The target is a bacterial inner membrane protein.

Target sequence: MRYRANLTAGGIKLRESRVIADLLLRGVDAAGWRAAIVEDNALQARSPASARRLTTLIRGRLATMGPGLWGLVRDGSATVATHAVLAAAVKQCPLLADFLDLAVREQYRLYRDVLTYGVWDDYLEGCRERDPEMPEWHDSTRHRLRSSVYQALAQAGYIESTRTRRLRAAYPSGEVTRYLEDHDERHVLRCIRVAP

Starting binder sequence: SSDEDEKELKRLYNETAYDLREGAYTIIEKYKIFGDGGDDVRLMLRLLREAKEKYKDSPYIQEVADELIEELEKLLKKIEQ

Co-folded model of the target and the binder:
Amino acid sequence: MRYRANLTAGGIKLRESRVIADLLLRGVDAAGWRAAIVEDNALQARSPASARRLTTLIRGRLATMGPGLWGLVRDGSATVATHAVLAAAVKQCPLLADFLDLAVREQYRLYRDVLTYGVWDDYLEGCRERDPEMPEWHDSTRHRLRSSVYQALAQAGYIESTRTRRLRAAYPSGEVTRYLEDHDERHVLRCIRVAP
Amino acid sequence: SSDEDEKELKRLYNETAYDLREGAYTIIEKYKIFGDGGDDVRLMLRLLREAKEKYKDSPYIQEVADELIEELEKLLKKIEQ
Repeated sequence: MRYRANLTAGGIKLRESRVIADLLLRGVDAAGWRAAIVEDNALQARSPASARRLTTLIRGRLATMGPGLWGLVRDGSATVATHAVLAAAVKQCPLLADFLDLAVREQYRLYRDVLTYGVWDDYLEGCRERDPEMPEWHDSTRHRLRSSVYQALAQAGYIESTRTRRLRAAYPSGEVTRYLEDHDERHVLRCIRVAP
Repeated sequence: SSDEDEKELKRLYNETAYDLREGAYTIIEKYKIFGDGGDDVRLMLRLLREAKEKYKDSPYIQEVADELIEELEKLLKKIEQ
């Protein structure tokens, strides 16, 4: 099974991602994760369960990459860190990677003004053809997935906002591009470099 | 029609199997990070066994549940050793 709904964290989550990147760079063990996330509530979550869930989702993205990218997430400008998190999310999530590479790229090529939800719906139908074992997710899962993807794209500059969904030219920062090139992440770079 | 009923039943089984996998993998990922979760594993094992009883007529759900039970039982032994 290629496509999973593993991008439901509500967008980039930049502040929280910086905290998780720091813990990864420090190399804390399980006790260290519990101390920071549960005892100290470093993510400032509403509950210990929410803190654990958000940690699992964000770490799942970031752990696909290495310390160089984690450094960009922790220490980079808002723009650099956002692009770094997006790169990690693309590497973790073939659903997001292919959405960018196939659907969003096509909208730029056709000079479309808006990344409509119809584009997303048509894309998901095509995904079922590519992955026959892809489940028909519950409505709540589909809603959270679409919301998380579009929020991430808005935060990374591909659309103006989740309300308007107007396409904007977005280019990955030089620091993120350099990391991806140096680590042979050509597919990830291809997927985030979709604007003309 | 019977074709529509068969499609709806397959959809139900696919949705159920996804939920079982997502629940189990979430617990496994939490263990990888935090090194705990024995109570969650026991709860998930109970839910998987209940799903096998509820969906006796689905060989697909039986196979998915058996795979996840095996993985979670191994995990529980690691947590409680």

All structures and binding effects here are model predictions, and experiments might show otherwise.

In step 1, introducing Ile33 to Tyr and Asp36 to Glu into the binder greatly impairs predicted binding. In the starting design, Ile33 on helix 1 rests against target Trp33, Thr55, Thr56 and Arg59, while Asp36 in the following loop forms a salt bridge with target Arg52. The variant cannot be placed reliably on the target. Both new side chains are larger and may fit poorly, but their effects cannot be separated.

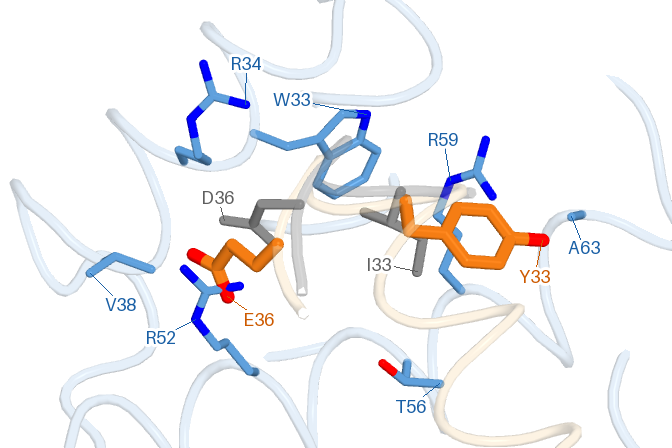
Ile33 to Tyr and Asp36 to Glu are overlaid on the earlier pose, with old side chains gray, new ones orange, and target residues, including Trp33, Arg52, Thr56 and Arg59, blue. Only one of the repeated predictions is pictured each time, with dashes for its possible hydrogen bonds; a bond that most other predictions lack is treated as absent in the text.

Step 2 examines Asn14 to Asp with Asp19 to Glu, and the result is predicted binding about level with the starting design. Position 14 loses a marginal contact with target Pro135. Target His138 loses its hydrogen bond from binder Asp19 and its packing with binder Glu15. These contacts appear to contribute little here, and the starting design is retained.

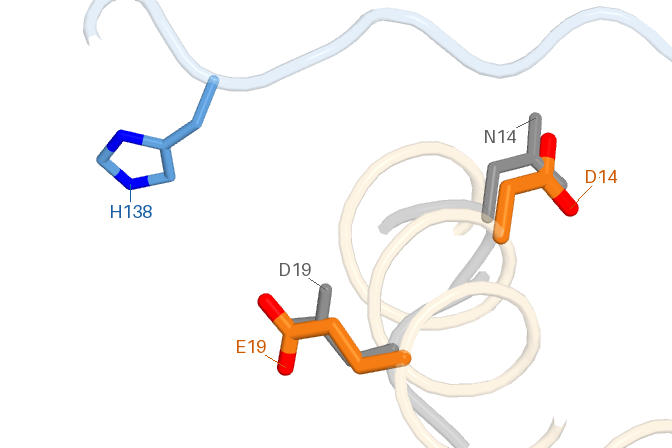
Asp19 to Glu and Asn14 to Asp are shown with target His138.

With Asp19 to Ser and Asp36 to Trp included in step 3, the binder is expected to fall far short of the starting design. Its placement becomes uncertain. Since the Asp19 hydrogen bond seems dispensable in step 2, the likelier cause is at position 36, where a bulky, neutral ring cannot reproduce the charge pairing with target Arg52.

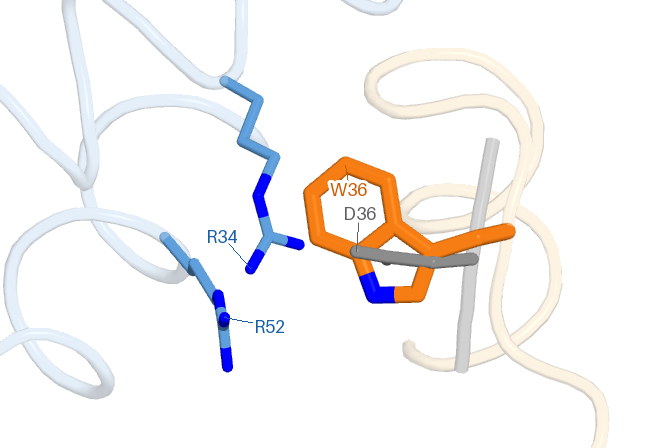
Asp36 to Trp is shown with target Arg34 and Arg52.

For Glu29 to Lys with Asp36 to Leu, in step 4, predicted binding is much lower. Glu29 originally only grazes target Thr56, and no dependable arrangement emerges for the variant. Leucine removes the negative partner of target Arg52, and lysine adds positive charge near an arginine-rich surface, so either could contribute.

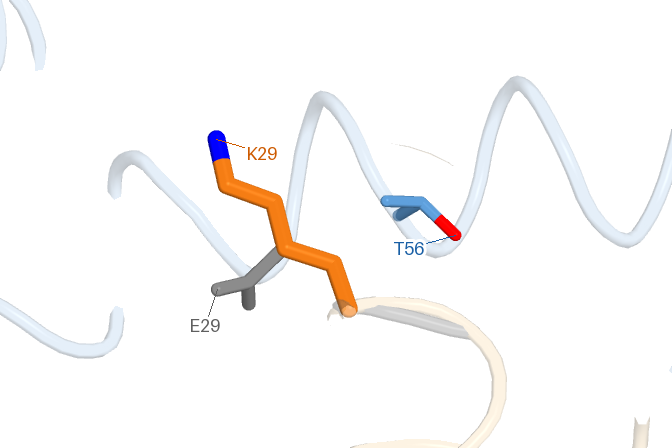
Glu29 to Lys is overlaid on the earlier pose beside target Thr56.

When introduced in step 5, Lys30 to Tyr and Phe34 to Gln severely weaken modelled binding. Lys30 makes only slight contact with target Arg52 and Thr56. Phe34, however, nestles among target Trp33, Arg34, Ile37, Arg52 and Thr55, and its backbone hydrogen-bonds to Arg34. The variant's contacts are unresolved, but exchanging this well-packed ring for a polar amide is a plausible cause.

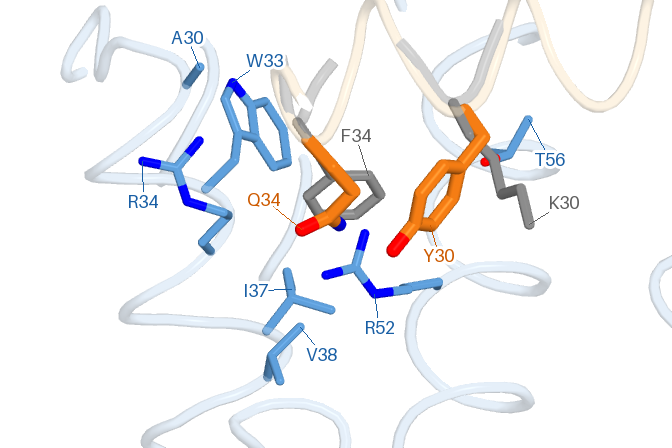
Phe34 to Gln and Lys30 to Tyr are overlaid on the earlier pose, with target residues including Trp33, Arg34, Ile37, Arg52 and Thr56.

Step 6 tests Tyr25 to Lys with Ile33 to Tyr, and the result is a large predicted loss against the starting design, which remains the best design so far. Tyr25 originally just brushes target Arg4, and the variant has no reliable bound position. Tyrosine at position 33 also accompanies the loss in step 1, suggesting that the site around target Trp33 and Thr56 suits compact isoleucine better than a long, hydroxyl-tipped ring.

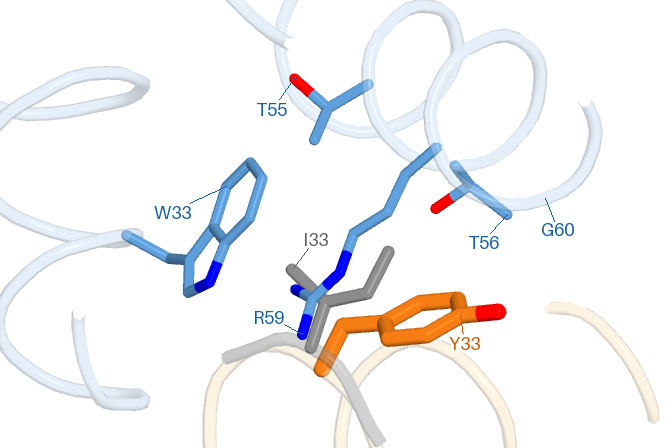
Ile33 to Tyr is shown with target Trp33, Thr55, Thr56, Arg59 and Gly60.

Carrying Asn14 to Leu and Tyr25 to Arg in step 7, the binder is predicted to outbind the starting design. Leu14 lies against target Glu133, whereas asparagine scarcely reaches target Pro135. Arg25 packs against target Arg4 despite their like charges, and binder Tyr18 gains contact with Arg4 too. The added packing may outweigh both the repulsion and a lost contact between binder Glu15 and target His138. Both substitutions are carried forward, though neither can be credited alone.

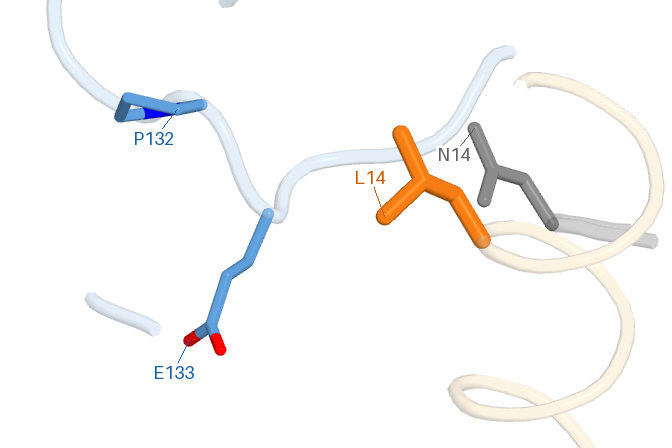
Asn14 to Leu is shown with target Pro132 and Glu133.

For Glu15 to Gln with Val41 to Thr, in step 8, computed binding is higher than for the best design so far. Glu15 only skims target Pro135 and Glu136, but Gln15 settles against Pro135 and His138. Removing a negative charge beside target Glu136 may allow this closer fit. Position 41, on helix 2, has no consistent target contact before or after, although an indirect effect is possible. Both substitutions are kept.

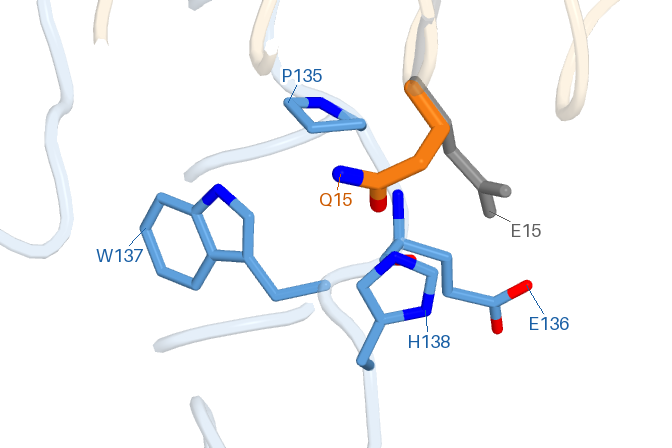
Glu15 to Gln is shown with target Pro135, Glu136, Trp137 and His138.

Introduced in step 9, Gln15 to Leu and Leu43 to Lys have little effect on predicted binding. Leucine at position 15 meets target Pro135 and His138 just as glutamine does, and position 43 makes no lasting target contact in either form. The site may therefore need a neutral side chain of moderate size more than an amide as such. The step 8 design is retained.

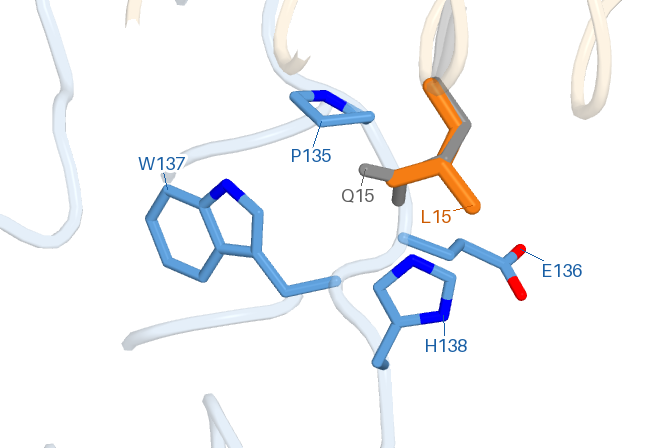
Gln15 to Leu is shown with target Pro135, Glu136, Trp137 and His138.

Step 10 examines Tyr18 to Phe with Gly35 to Trp, and the result is a steep predicted loss relative to the best design so far. Tyr18 contacts target Met1, Arg4, Pro135 and Trp137 and hydrogen-bonds to the backbone of target Ala5, while Gly35 lightly touches target Ala30 and Arg34. The variant's binding geometry is uncertain. Phenylalanine lacks the hydroxyl that probably makes the hydrogen bond, and tryptophan could crowd or strain the loop.

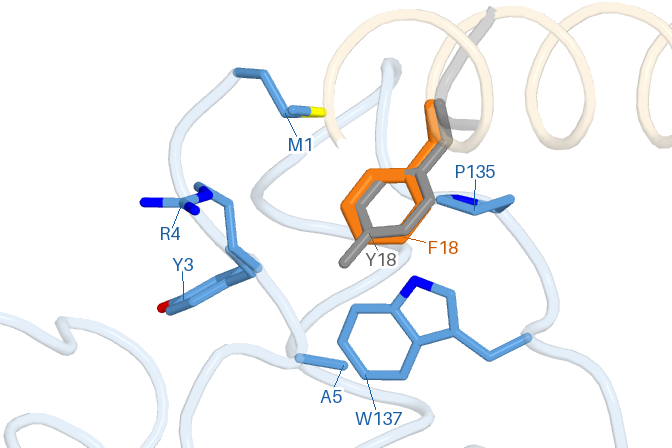
Tyr18 to Phe is overlaid on the earlier pose with target Met1, Tyr3, Arg4, Ala5, Pro135 and Trp137.

With Gln15 to Glu and Glu22 to Gln included in step 11, the binder is expected to underperform the best design so far by a wide margin. Position 15 shifts from target Pro135 and His138 to the like-charged Glu136. Position 22 loses its salt bridge and packing with target Arg4. Binder Tyr18 also leaves Arg4, and target Glu133 loses its salt bridge with binder Arg21 and its hydrogen bond with binder Tyr60. The altered charges seem to unsettle this whole region.

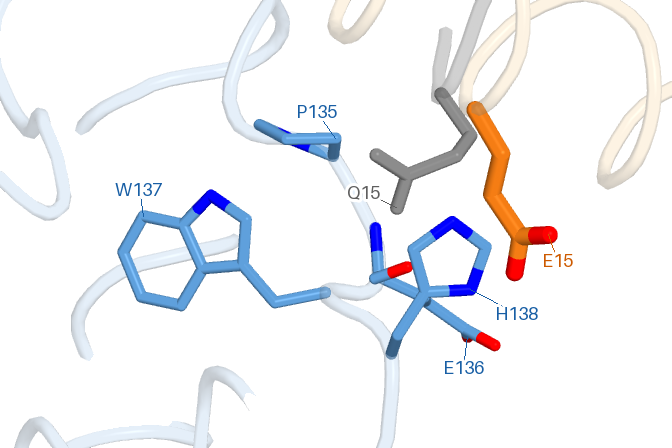
Gln15 to Glu is shown with target Pro135, Glu136, Trp137 and His138.

For Arg25 to Phe with Phe34 to Leu, in step 12, modelled binding is far lower. The variant cannot be positioned with confidence, so any relief of the repulsion between Arg25 and target Arg4 goes unseen. Together with step 5, this suggests that the site around target Trp33 and Ile37 needs the broad ring of Phe34, although losing the Arg25 packing may also matter.

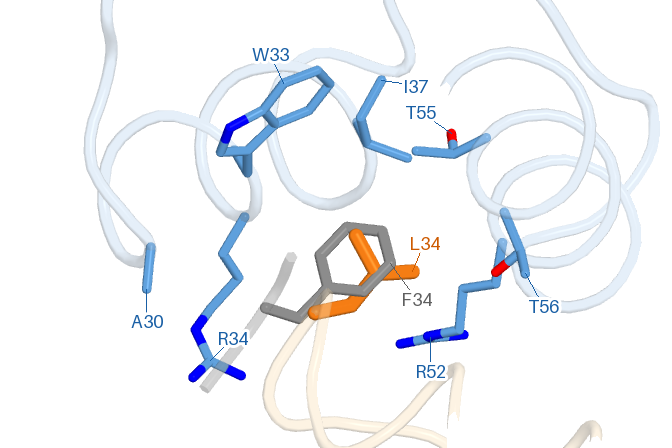
Phe34 to Leu is shown with target residues including Trp33, Arg34, Ile37, Arg52 and Thr55.

When introduced in step 13, Asp19 to Ser and Tyr60 to Asp impair predicted binding. Position 19 gives up only a faint contact with target His138, but position 60, on helix 3, loses its hydrogen bond to target Glu133. Aspartate is probably too short to reach and could be repelled by that glutamate. Binder Leu14, Gln15 and Tyr18 each lose some packing. New hydrogen bonds to target Trp137 and the Glu136 backbone, and added contact with target Thr56, apparently do not compensate.

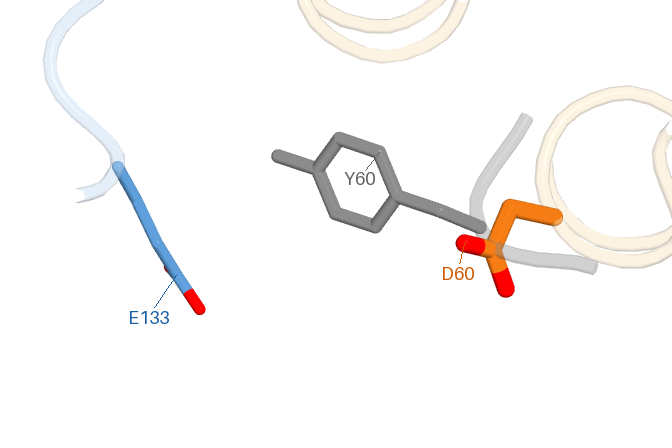
Tyr60 to Asp is shown with target Glu133.

Step 14 tests Tyr18 to Leu with Ile33 to Ser, and the result is a large drop in computed binding. No trustworthy bound arrangement is found. Leucine lacks the ring and hydroxyl that Tyr18 presents near target Arg4 and Ala5, and serine offers little nonpolar surface to target Trp33 and its neighbors. Separate parts of the interface may thus weaken at once.

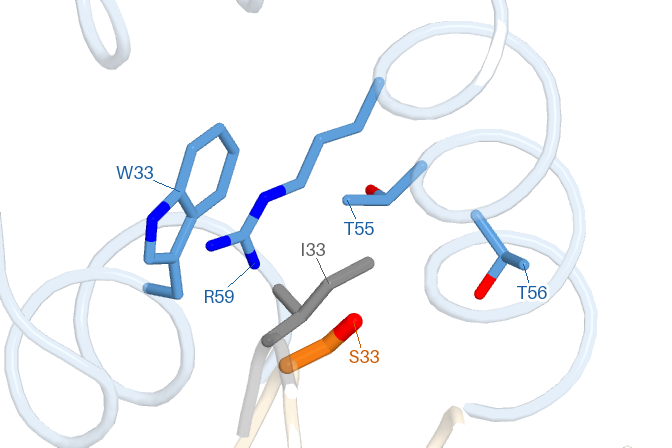
Ile33 to Ser is shown with target Trp33, Thr55, Thr56 and Arg59.

Carrying Gln15 to Phe and Tyr60 to Glu in step 15, the binder is predicted to underperform the best design so far. Neither new side chain keeps a stable target contact. Binder Arg11 loses its salt bridge with target Glu136, and Leu14 separates from target Glu133 and Pro135, although Tyr18 gains a hydrogen bond to target Trp137. As in step 13, an acid at position 60 seems a poor partner for Glu133, and phenylalanine may also be too bulky for position 15.

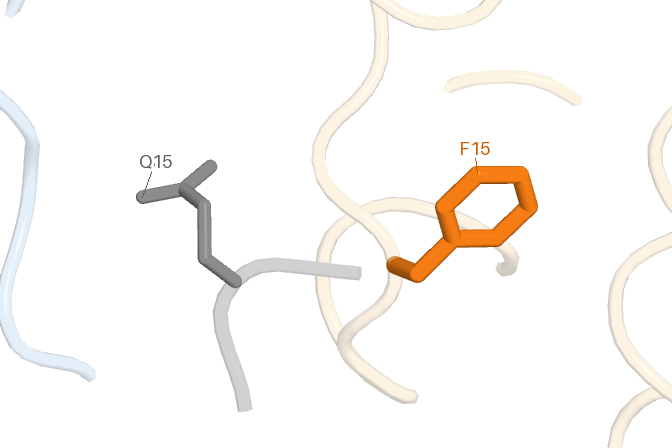
Gln15 to Phe is shown with the old binder overlaid on the new pose and no target residue near enough to draw.

The best design overall comes from step 8 and combines Asn14 to Leu, Glu15 to Gln, Tyr25 to Arg and Val41 to Thr. Its interface is modelled with confidence, and its predicted binding is far better than that of the starting design.

Final binder sequence: SSDEDEKELKRLYLQTAYDLREGARTIIEKYKIFGDGGDDTRLMLRLLREAKEKYKDSPYIQEVADELIEELEKLLKKIEQ

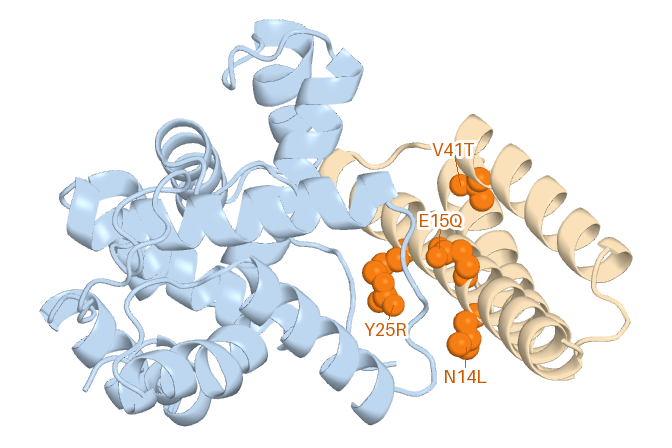
The final complex is shown with the target pale blue, the binder pale orange and the side chains that differ from the start as orange spheres.

The predictions favor a binder that engages both the target's helices and its loops, though paired substitutions make each single-position preference an inference. Against the helices, they favor compact, hydrophobic Ile33, aromatic Phe34 and the short acid Asp36 opposite target Arg52. Every variant that alters one of these has much weaker predicted binding.

Against the loops, they favor the ring and hydroxyl of binder Tyr18, leucine at position 14, and neutral glutamine or leucine at position 15. Around these, binder Glu22 and Arg25 meet target Arg4, binder Arg21 and Tyr60 meet target Glu133, and binder Arg11 pairs with target Glu136. The predictions argue against acids at binder positions 15 and 60, loss of the negative charge at 22 or 36, added bulk at loop positions 35 and 36, and replacement of the closely packed side chains at 18, 33 and 34.